A nanobody against a ModE-family regulator from Chthoniobacter

The starting design is a 125-residue nanobody that sits against a helical surface of its target, a putative ModE-family transcriptional regulator from Chthoniobacter. The target sequence may cover only one domain. All structures and binding effects here are predicted by computer, not measured at the bench.

Target sequence: MTEPTLKVRVRIMNDEQIAFGPGKAQLLESLLATGSLNRTASLMKMSYVKALSLARTMNEQFAQPLVELARGGKQGGGTHVTELGRKVLAEYQAMADATEKAARPSWLRLRKLLRA

Starting nanobody: DVQLVESGGGLVQPGGSLRLSCAASGRTFGILLMGWFRQAPGKEREFVVAISGFGLTLDAVSLEGRFTISRDNAKNTVYLQINSLRPEDTAVYYCASAYNIRGGDYLAASDYDYWGQGTLVTVSS

The predicted pose of the binder on its target:
């Protein structure tokens, strides 16, 4: 028997485009952990082309790149999260945490209404 | 300033299952990874599995998917579900947390900032 959990997903929108959200946050987390876009694609269960597109569209939403995309690294790495990328991830984490904390009282009451 | 307390260890039979818990307290904002390591008697501490703040999991391939991590952010707790237990899984299991991973080597214990005291899992032979 599994207990229900709350997942809070915050999306920052620029017009109709997602400027930043859970997928791009996971992209940064994986690049910080691995330094490799190839391994990131595997960990996120997507194609390399899709992971590259996600990284490029993310960079386009900010004044400076959040990741530096390497060309032909021999270690399978060479993609790096910039200092701006680290700052954006940190502020997004703070925002997500604050949102989840604010929702907690209502979540606890809702949880009791869910099927066991 | 993060405190990690593991629980759920004990004696189990081969083929059984066990769920370990790790409750985190203190400053939990900014943690990149929460993970599990284990150390068998006479062996080096080894990486088992980790989960990022936004739910990305990082598994040790050699463990054949028998170890599943999950987290409940509302409780500041991570869980390790261990299935199909084998005698070689006997070890002290440690919860660890990391704010930063440098050099992309998340498998290294030295990259984790805070550690719990461990919980013993014994699989009878």
């Amino acid at each position: 028997m599994t207990e229900p959990t709350l997942k809070v997903r915050v999306r920052i929108m620029n017009d109709e485009q997602i400027a930043f959200g859970p997928g791009k946050a996971q992209l940064l987390e994986s690049l910080l952990a691995t330094g490799s876009l190839n391994r990131t694609a595997s960990l996120m269960k997507m194609s390399y082309v899709k992971a590259l597109s996600l990284a490029r569209t993310m960079n386009e939403q900010f004044a400076q790149p959040l990741v530096e995309l390497a060309r032909g690294g021999k270690q399978g790495g060479g993609t790096h999260v910039t200092e701006l990328g680290r700052k954006v991830l940190a502020e997004y984490q703070a925002m997500a945490d604050a949102t989840e904390k604010a929702a907690r009282p209502s979540w606890l009451r809702l949880r009791k209404l869910l099927r066991a | 300033d993060v405190q990690l307390v593991e629980s759920g260890g004990g004696l189990v039979q081969p083929g059984g299952s066990l769920r370990l818990s790790c409750a985190a307290s203190g400053r939990t904002f900014g943690i990149l990874l929460m993970g599990w390591f284990r150390q068998a008697p006479g062996k080096e501490r080894e990486f088992v599995v980790a989960i990022s703040g936004f739910g990305l999991t990082l598994d040790a391939v050699s463990l054949e998917g028998r170890f599943t991590i999950s987290r409940d952010n509302a409780k500041n707790t991570v869980y390790l579900q261990i299935n199909s237990l084998r005698p070689e899984d006997t070890a002290v299991y440690y919860c660890a947390s990391a704010y930063n991973i440098r050099g992309g080597d998340y498998l290294a214990a030295s990259d984790y900032d805070y550690w719990g005291q461990g919980t013993l899992v014994t699989v009878s032979s």

Residues are numbered sequentially along each chain, not by an antibody scheme. In the binder's CDR2, Ser52 and the backbone of Gly53 hydrogen-bond to target Glu29, Phe54 lies between two helical segments, and Leu56 and Leu58 rest against target Leu43. Phe29 of CDR1 touches target Ala94, while Ile101 and Tyr106 of CDR3 meet target Ala33. Each candidate makes its replacements in the running best, which at first is this design.

Candidate 1. Y106E replaces the CDR3 tyrosine that packs against target Ala33 and hydrogen-bonds to target Arg39. The variant's predicted affinity sinks far below the running best, and no reliable binding pose emerges. Glutamate could in principle pair with arginine, but it probably cannot supply the ring's packing surface.

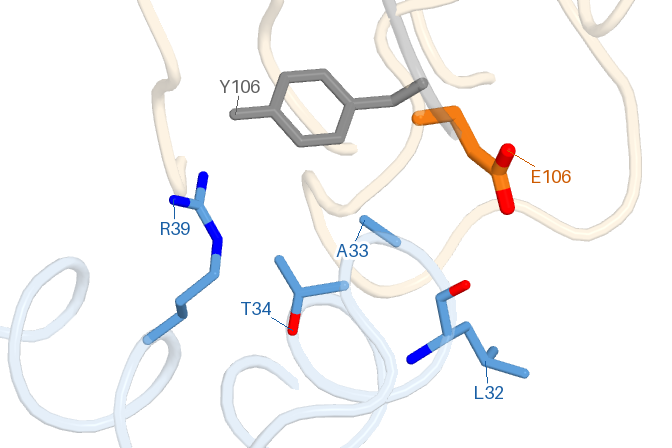
Y106E, laid onto the earlier pose near target Ala33 and Arg39, with the old side chain gray, the new one orange and target residues blue. The close-ups each come from a single predicted structure, whose polar contacts are dashed; some don't hold up in repeat predictions, and the text doesn't count them.

Candidate 2. I101V shortens the CDR3 isoleucine that touches target Ala33. Checked in silico, it looks like a large downgrade. The complex cannot be placed with confidence, and the contacts do not explain why one methylene group should matter so much here.

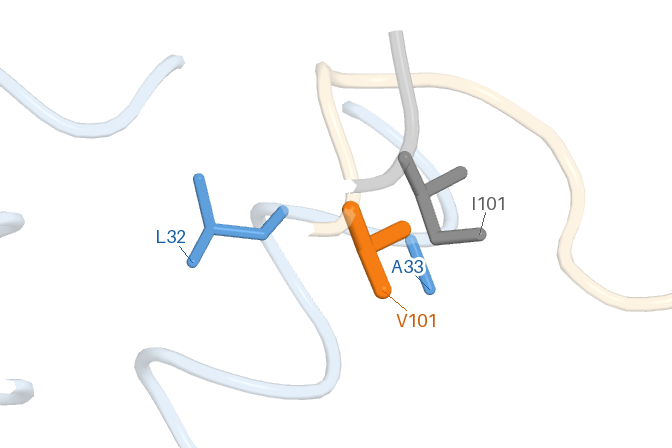
I101V beside target Leu32 and Ala33.

Candidate 3. G30Y enlarges a CDR1 glycine that grazes target Gln93, and F54T replaces the ring lying among target Ala25, Glu29, Leu89, Tyr92, Gln93 and Ala96. Relative to the running best, the pair is predicted to weaken association greatly, with no dependable pose. Threonine may be too small for that hollow, but the two effects cannot be separated.

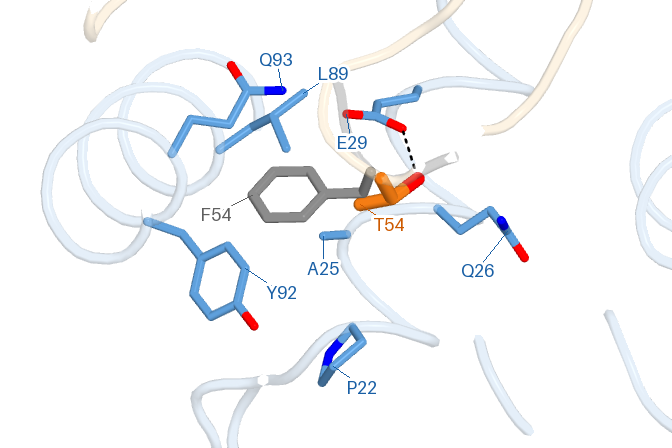
F54T among target Ala25, Glu29, Leu89, Tyr92 and Gln93.

Candidate 4. S52T adds a methyl group to the CDR2 serine that packs against and hydrogen-bonds to target Glu29. The variant's computed affinity rises far above the running best, and Thr52 is carried forward. Threonine keeps both interactions. Binder Leu56 moves from target Leu43 to Gln26 and Met44, and binder Asp105 gains a backbone-to-backbone hydrogen bond with target Ala33. The branched side chain may steady the loop and so reseat its neighbours.

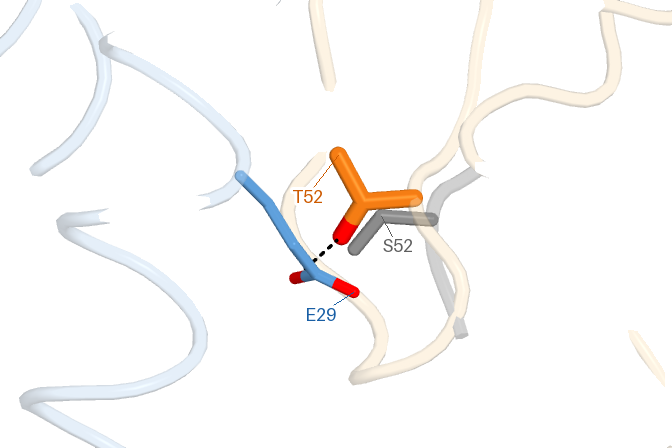
S52T beside target Glu29.

Candidate 5. L32F puts a ring in place of the CDR1 leucine that touches target Glu29 and the target's own Leu32. In the computed comparison, it looks like a downgrade. Phenylalanine keeps those contacts and adds target Ala33, while binder Phe29 leaves target Gln93. These shifts do not clearly account for the loss.

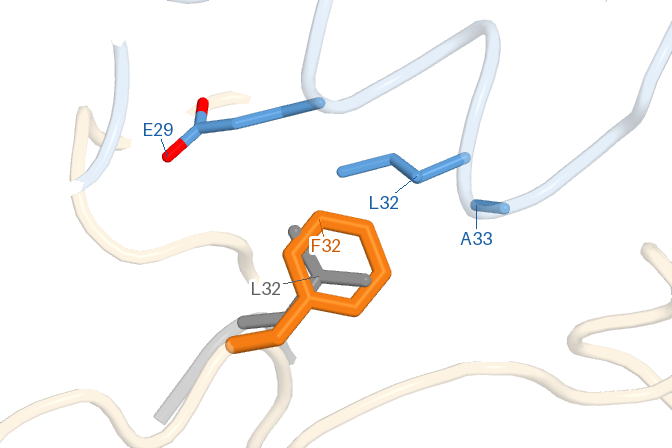
L32F near target Glu29, Leu32 and Ala33.

Candidate 6. F54Y adds a hydroxyl to the CDR2 ring, which now packs against target Ala25, Glu29, Tyr92, Gln93 and Ala96. Relative to the running best, it is predicted to weaken association sharply. Tyrosine keeps the backbone hydrogen bonds to target Gln26 and Glu29 but loses Ala96, and CDR3 loses its backbone bonds to target Ala33. The hollow probably suits a ring with a nonpolar tip.

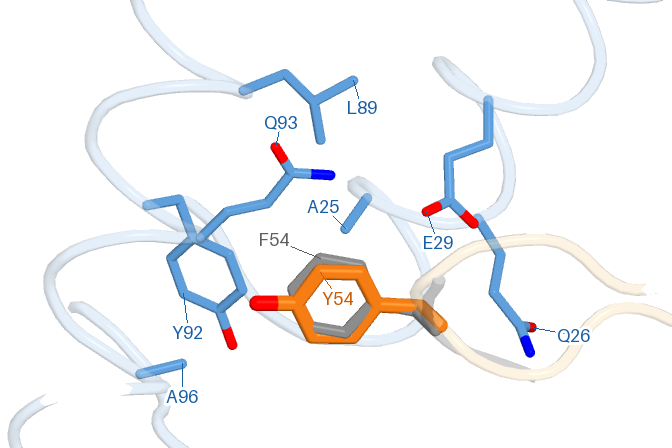
F54Y among target Ala25, Glu29, Tyr92, Gln93 and Ala96.

Candidate 7. Y106W enlarges the CDR3 residue that packs against target Ala33 and Thr34 and hydrogen-bonds to Arg39 and the Ala33 backbone. The variant's modelled affinity drops far below the running best. Tryptophan makes no lasting target contact, and binder Phe29 also leaves target Gln93 and Ala94. Since glutamate fared badly too, the site seems to favor tyrosine's combination of ring size and hydroxyl.

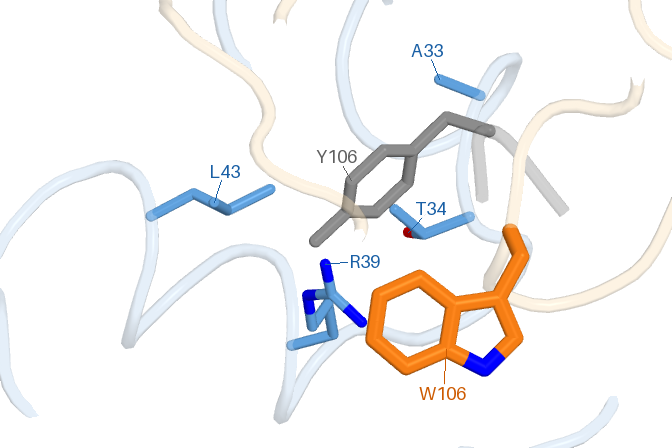
Y106W near target Ala33, Thr34, Arg39 and Leu43.

Candidate 8. L32Y replaces the binder leucine on target Glu29 and Leu32, and I101V trims the isoleucine on target Ala33. Checked in silico, the pair looks like a wash and is not kept. Tyr32 adds packing on Ala33 and a hydrogen bond to the target's Leu32 backbone. Val101 leaves Ala33, and binder Tyr106 loses its bond to target Arg39. Gains and losses may cancel, and valine at 101 is evidently not always harmful.

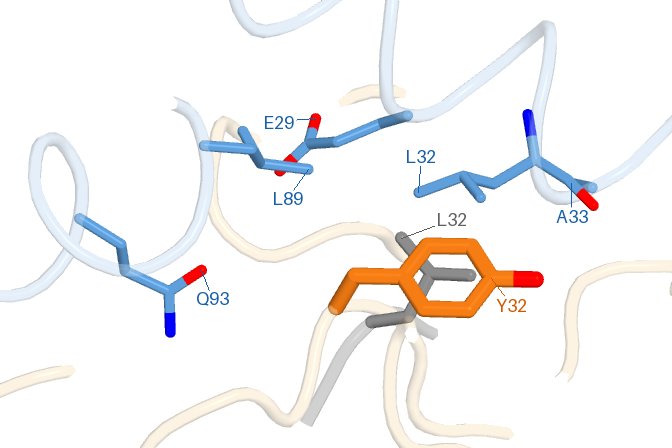
L32Y near target Glu29, Leu32 and Ala33.

Candidate 9. F54L exchanges the CDR2 ring, lying between target Ala25 and the Tyr92 to Ala96 stretch, for an aliphatic side chain. Relative to the running best, it is expected to weaken association. Leucine retains the backbone hydrogen bonds and most of the packing but misses target Ala96. Nonpolar character alone seems insufficient without phenylalanine's reach and shape.

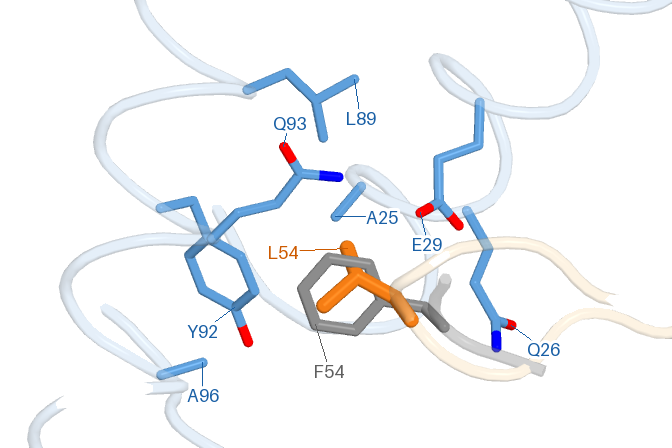
L54 in the F54L variant, among target Ala25, Glu29, Tyr92, Gln93 and Ala96.

Candidate 10. L56V shortens the CDR2 leucine on target Gln26 and Met44, and G104D adds a charge to a CDR3 glycine that skims target Leu32 through Gly35. The variant's predicted affinity falls far below the running best. Val56 no longer reaches Met44, Asp104 only brushes Ala33 and Arg39, and binder Tyr106 loses its backbone bond to Ala33. Either replacement could be responsible.

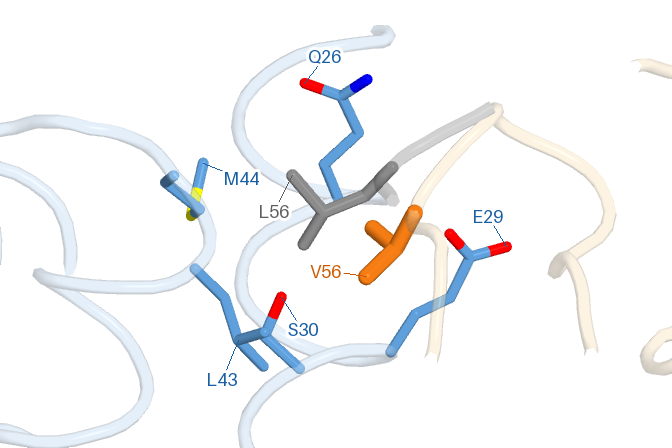
L56V near target Gln26, Ser30, Leu43 and Met44.

Candidate 11. L58M replaces the CDR2 leucine on target Leu43, and I101A cuts back the isoleucine on target Ala33. In the computed comparison, the pair makes little difference, so the running best stands. Both new residues keep their partners, and binder Leu56 regains Leu43. Methionine plausibly serves as another nonpolar cover, and position 101 may need little bulk.

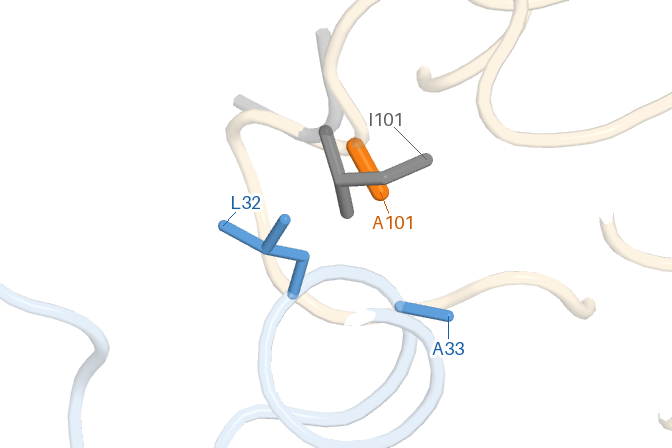
I101A beside target Leu32 and Ala33.

Candidate 12. L58E puts an acidic side chain at the CDR2 position that packs against target Leu43. Relative to the running best, it is predicted to weaken association greatly, leaving no trustworthy pose. Methionine was tolerated in candidate 11, so the likely problem is a charge set against a nonpolar surface.

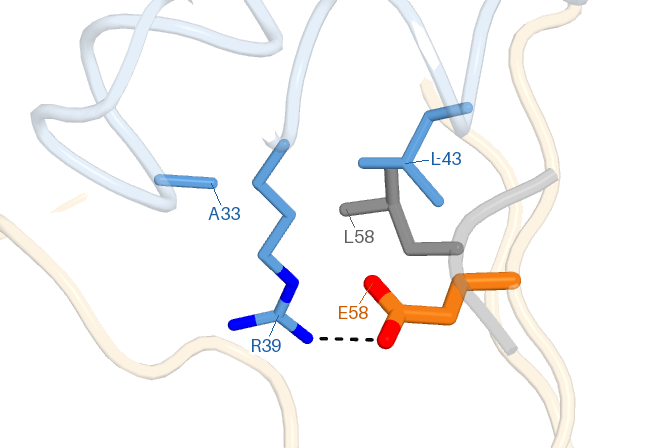
L58E near target Ala33, Arg39 and Leu43.

Candidate 13. G53R gives a long, basic side chain to the CDR2 glycine whose backbone bonds to target Glu29, and I101V shortens the isoleucine on target Ala33. The variant's predicted affinity rises above the running best, and both replacements are carried forward. Arg53 keeps the backbone bond, packs against target Gln93 and forms salt bridges with Asp97 and Glu100. Val101 still touches Ala33. Charge pairing is a plausible source of the gain, although G53R is not tested alone.

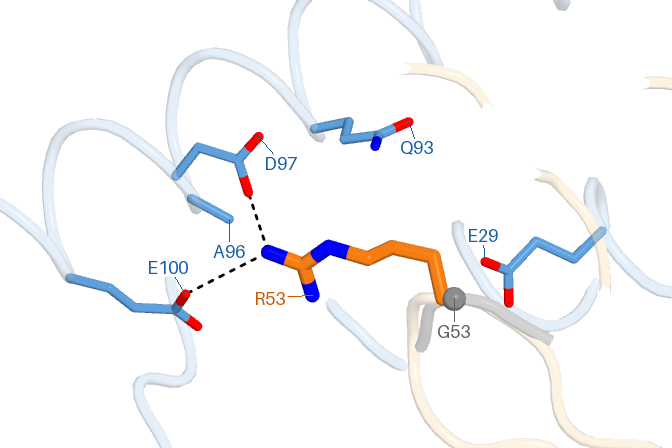
G53R near target Glu29, Gln93, Asp97 and Glu100.

Candidate 14. R53Y replaces the arginine paired with target Asp97 and Glu100, and F54G removes the neighbouring ring from its hollow. Checked in silico, the pair looks like a major downgrade. Tyr53 packs against target Gln93 and Asp97 and hydrogen-bonds to the latter, but the salt bridges are gone. Gly54 retains only backbone bonds. Lost charge pairing and lost packing may both contribute.

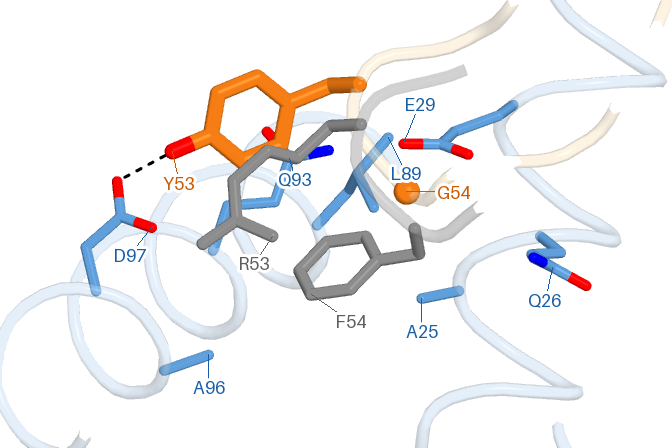
R53Y and F54G near target Ala25, Glu29, Gln93 and Asp97.

Candidate 15. V101T introduces a hydroxyl into the CDR3 valine that touches target Ala33. Relative to the running best, it is predicted to leave association about the same, and valine stays. Threonine trades that packing for a hydrogen bond to the target's Leu32 backbone, apparently an even exchange.

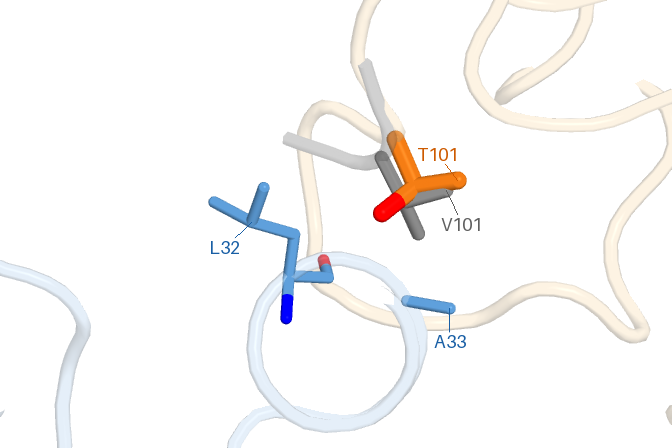
V101T beside target Leu32 and Ala33.

Candidate 16. G104W places a large ring on the CDR3 glycine that lightly touches target Ala33 and Thr34. The variant's computed affinity stays roughly level with the running best, so it is not adopted. Tryptophan packs against target Thr34 and Gly35, but binder Tyr106 stops packing on Ala33, which may offset the new contact.

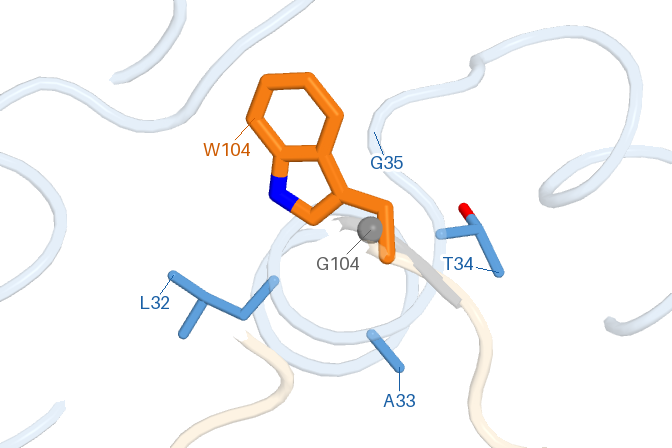
G104W near target Ala33, Thr34 and Gly35.

Candidate 17. F54H substitutes a smaller, polar ring for the phenylalanine among target Ala25, Glu29, Leu89, Tyr92, Gln93 and Ala96. In the computed comparison, it looks like a downgrade. Histidine loses Leu89 and Ala96, and binder Arg53 loses its salt bridge to target Glu100. Like tyrosine and leucine, it misses Ala96, suggesting that phenylalanine fits this hollow more fully.

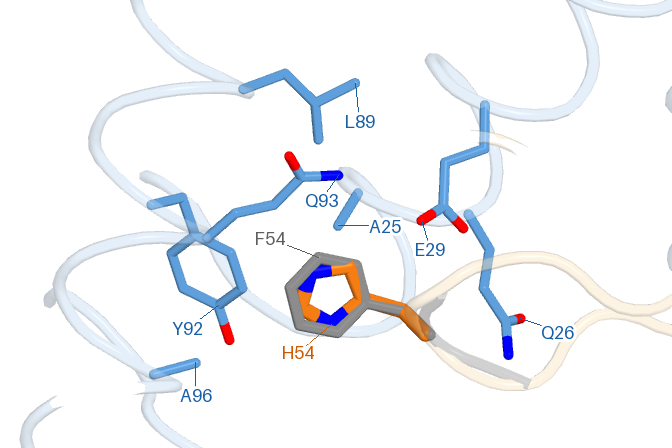
F54H among target Ala25, Leu89, Tyr92 and Ala96.

Candidate 18. G55N adds an amide to the CDR2 glycine that grazes target Gln26. Relative to the running best, it is predicted to change association little, and it is not kept. Asparagine only brushes target Lys7 and Gln26, probably too lightly to matter, and a new hydrogen bond from framework Asn73 to target Glu100 brings no evident gain.

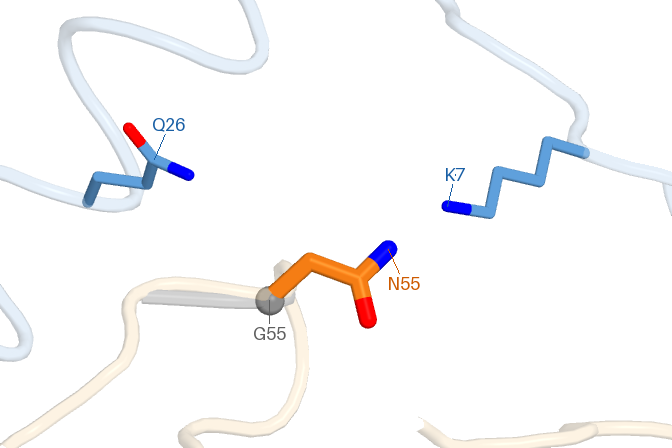
G55N near target Lys7 and Gln26.

The best design overall is candidate 13, which carries S52T, G53R and I101V. It has a confidently modelled interface and is predicted to bind far better than the starting design.

Final nanobody: DVQLVESGGGLVQPGGSLRLSCAASGRTFGILLMGWFRQAPGKEREFVVAITRFGLTLDAVSLEGRFTISRDNAKNTVYLQINSLRPEDTAVYYCASAYNVRGGDYLAASDYDYWGQGTLVTVSS

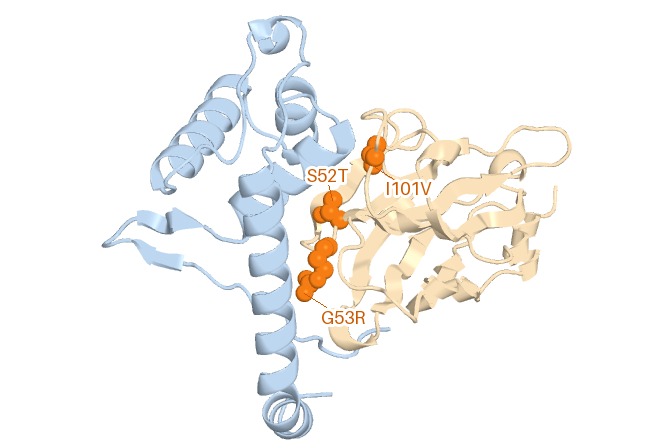
The final complex, with the target pale blue, the binder pale orange and the side chains that differ from the start as orange spheres.

The predictions favor an interface built around the binder's CDR2. Threonine suits position 52, where it bonds to target Glu29. Arginine at 53 complements target Asp97 and Glu100, although its benefit is seen only together with I101V. Phenylalanine at 54 fills the hollow lined by target Ala25, Leu89, Tyr92 and Ala96, and nonpolar side chains at 56 and 58 cover target Met44 and Leu43. In CDR3, tyrosine is preferred at 106, against target Ala33, Thr34 and Arg39.

Binder positions 55 and 104 can accept a larger residue without predicted gain, and the effect of a smaller residue at 101 depends on the rest of the design. The predictions argue against smaller or more polar side chains at 54, an acid at 58, glutamate or tryptophan at 106, phenylalanine at 32, and L56V combined with G104D.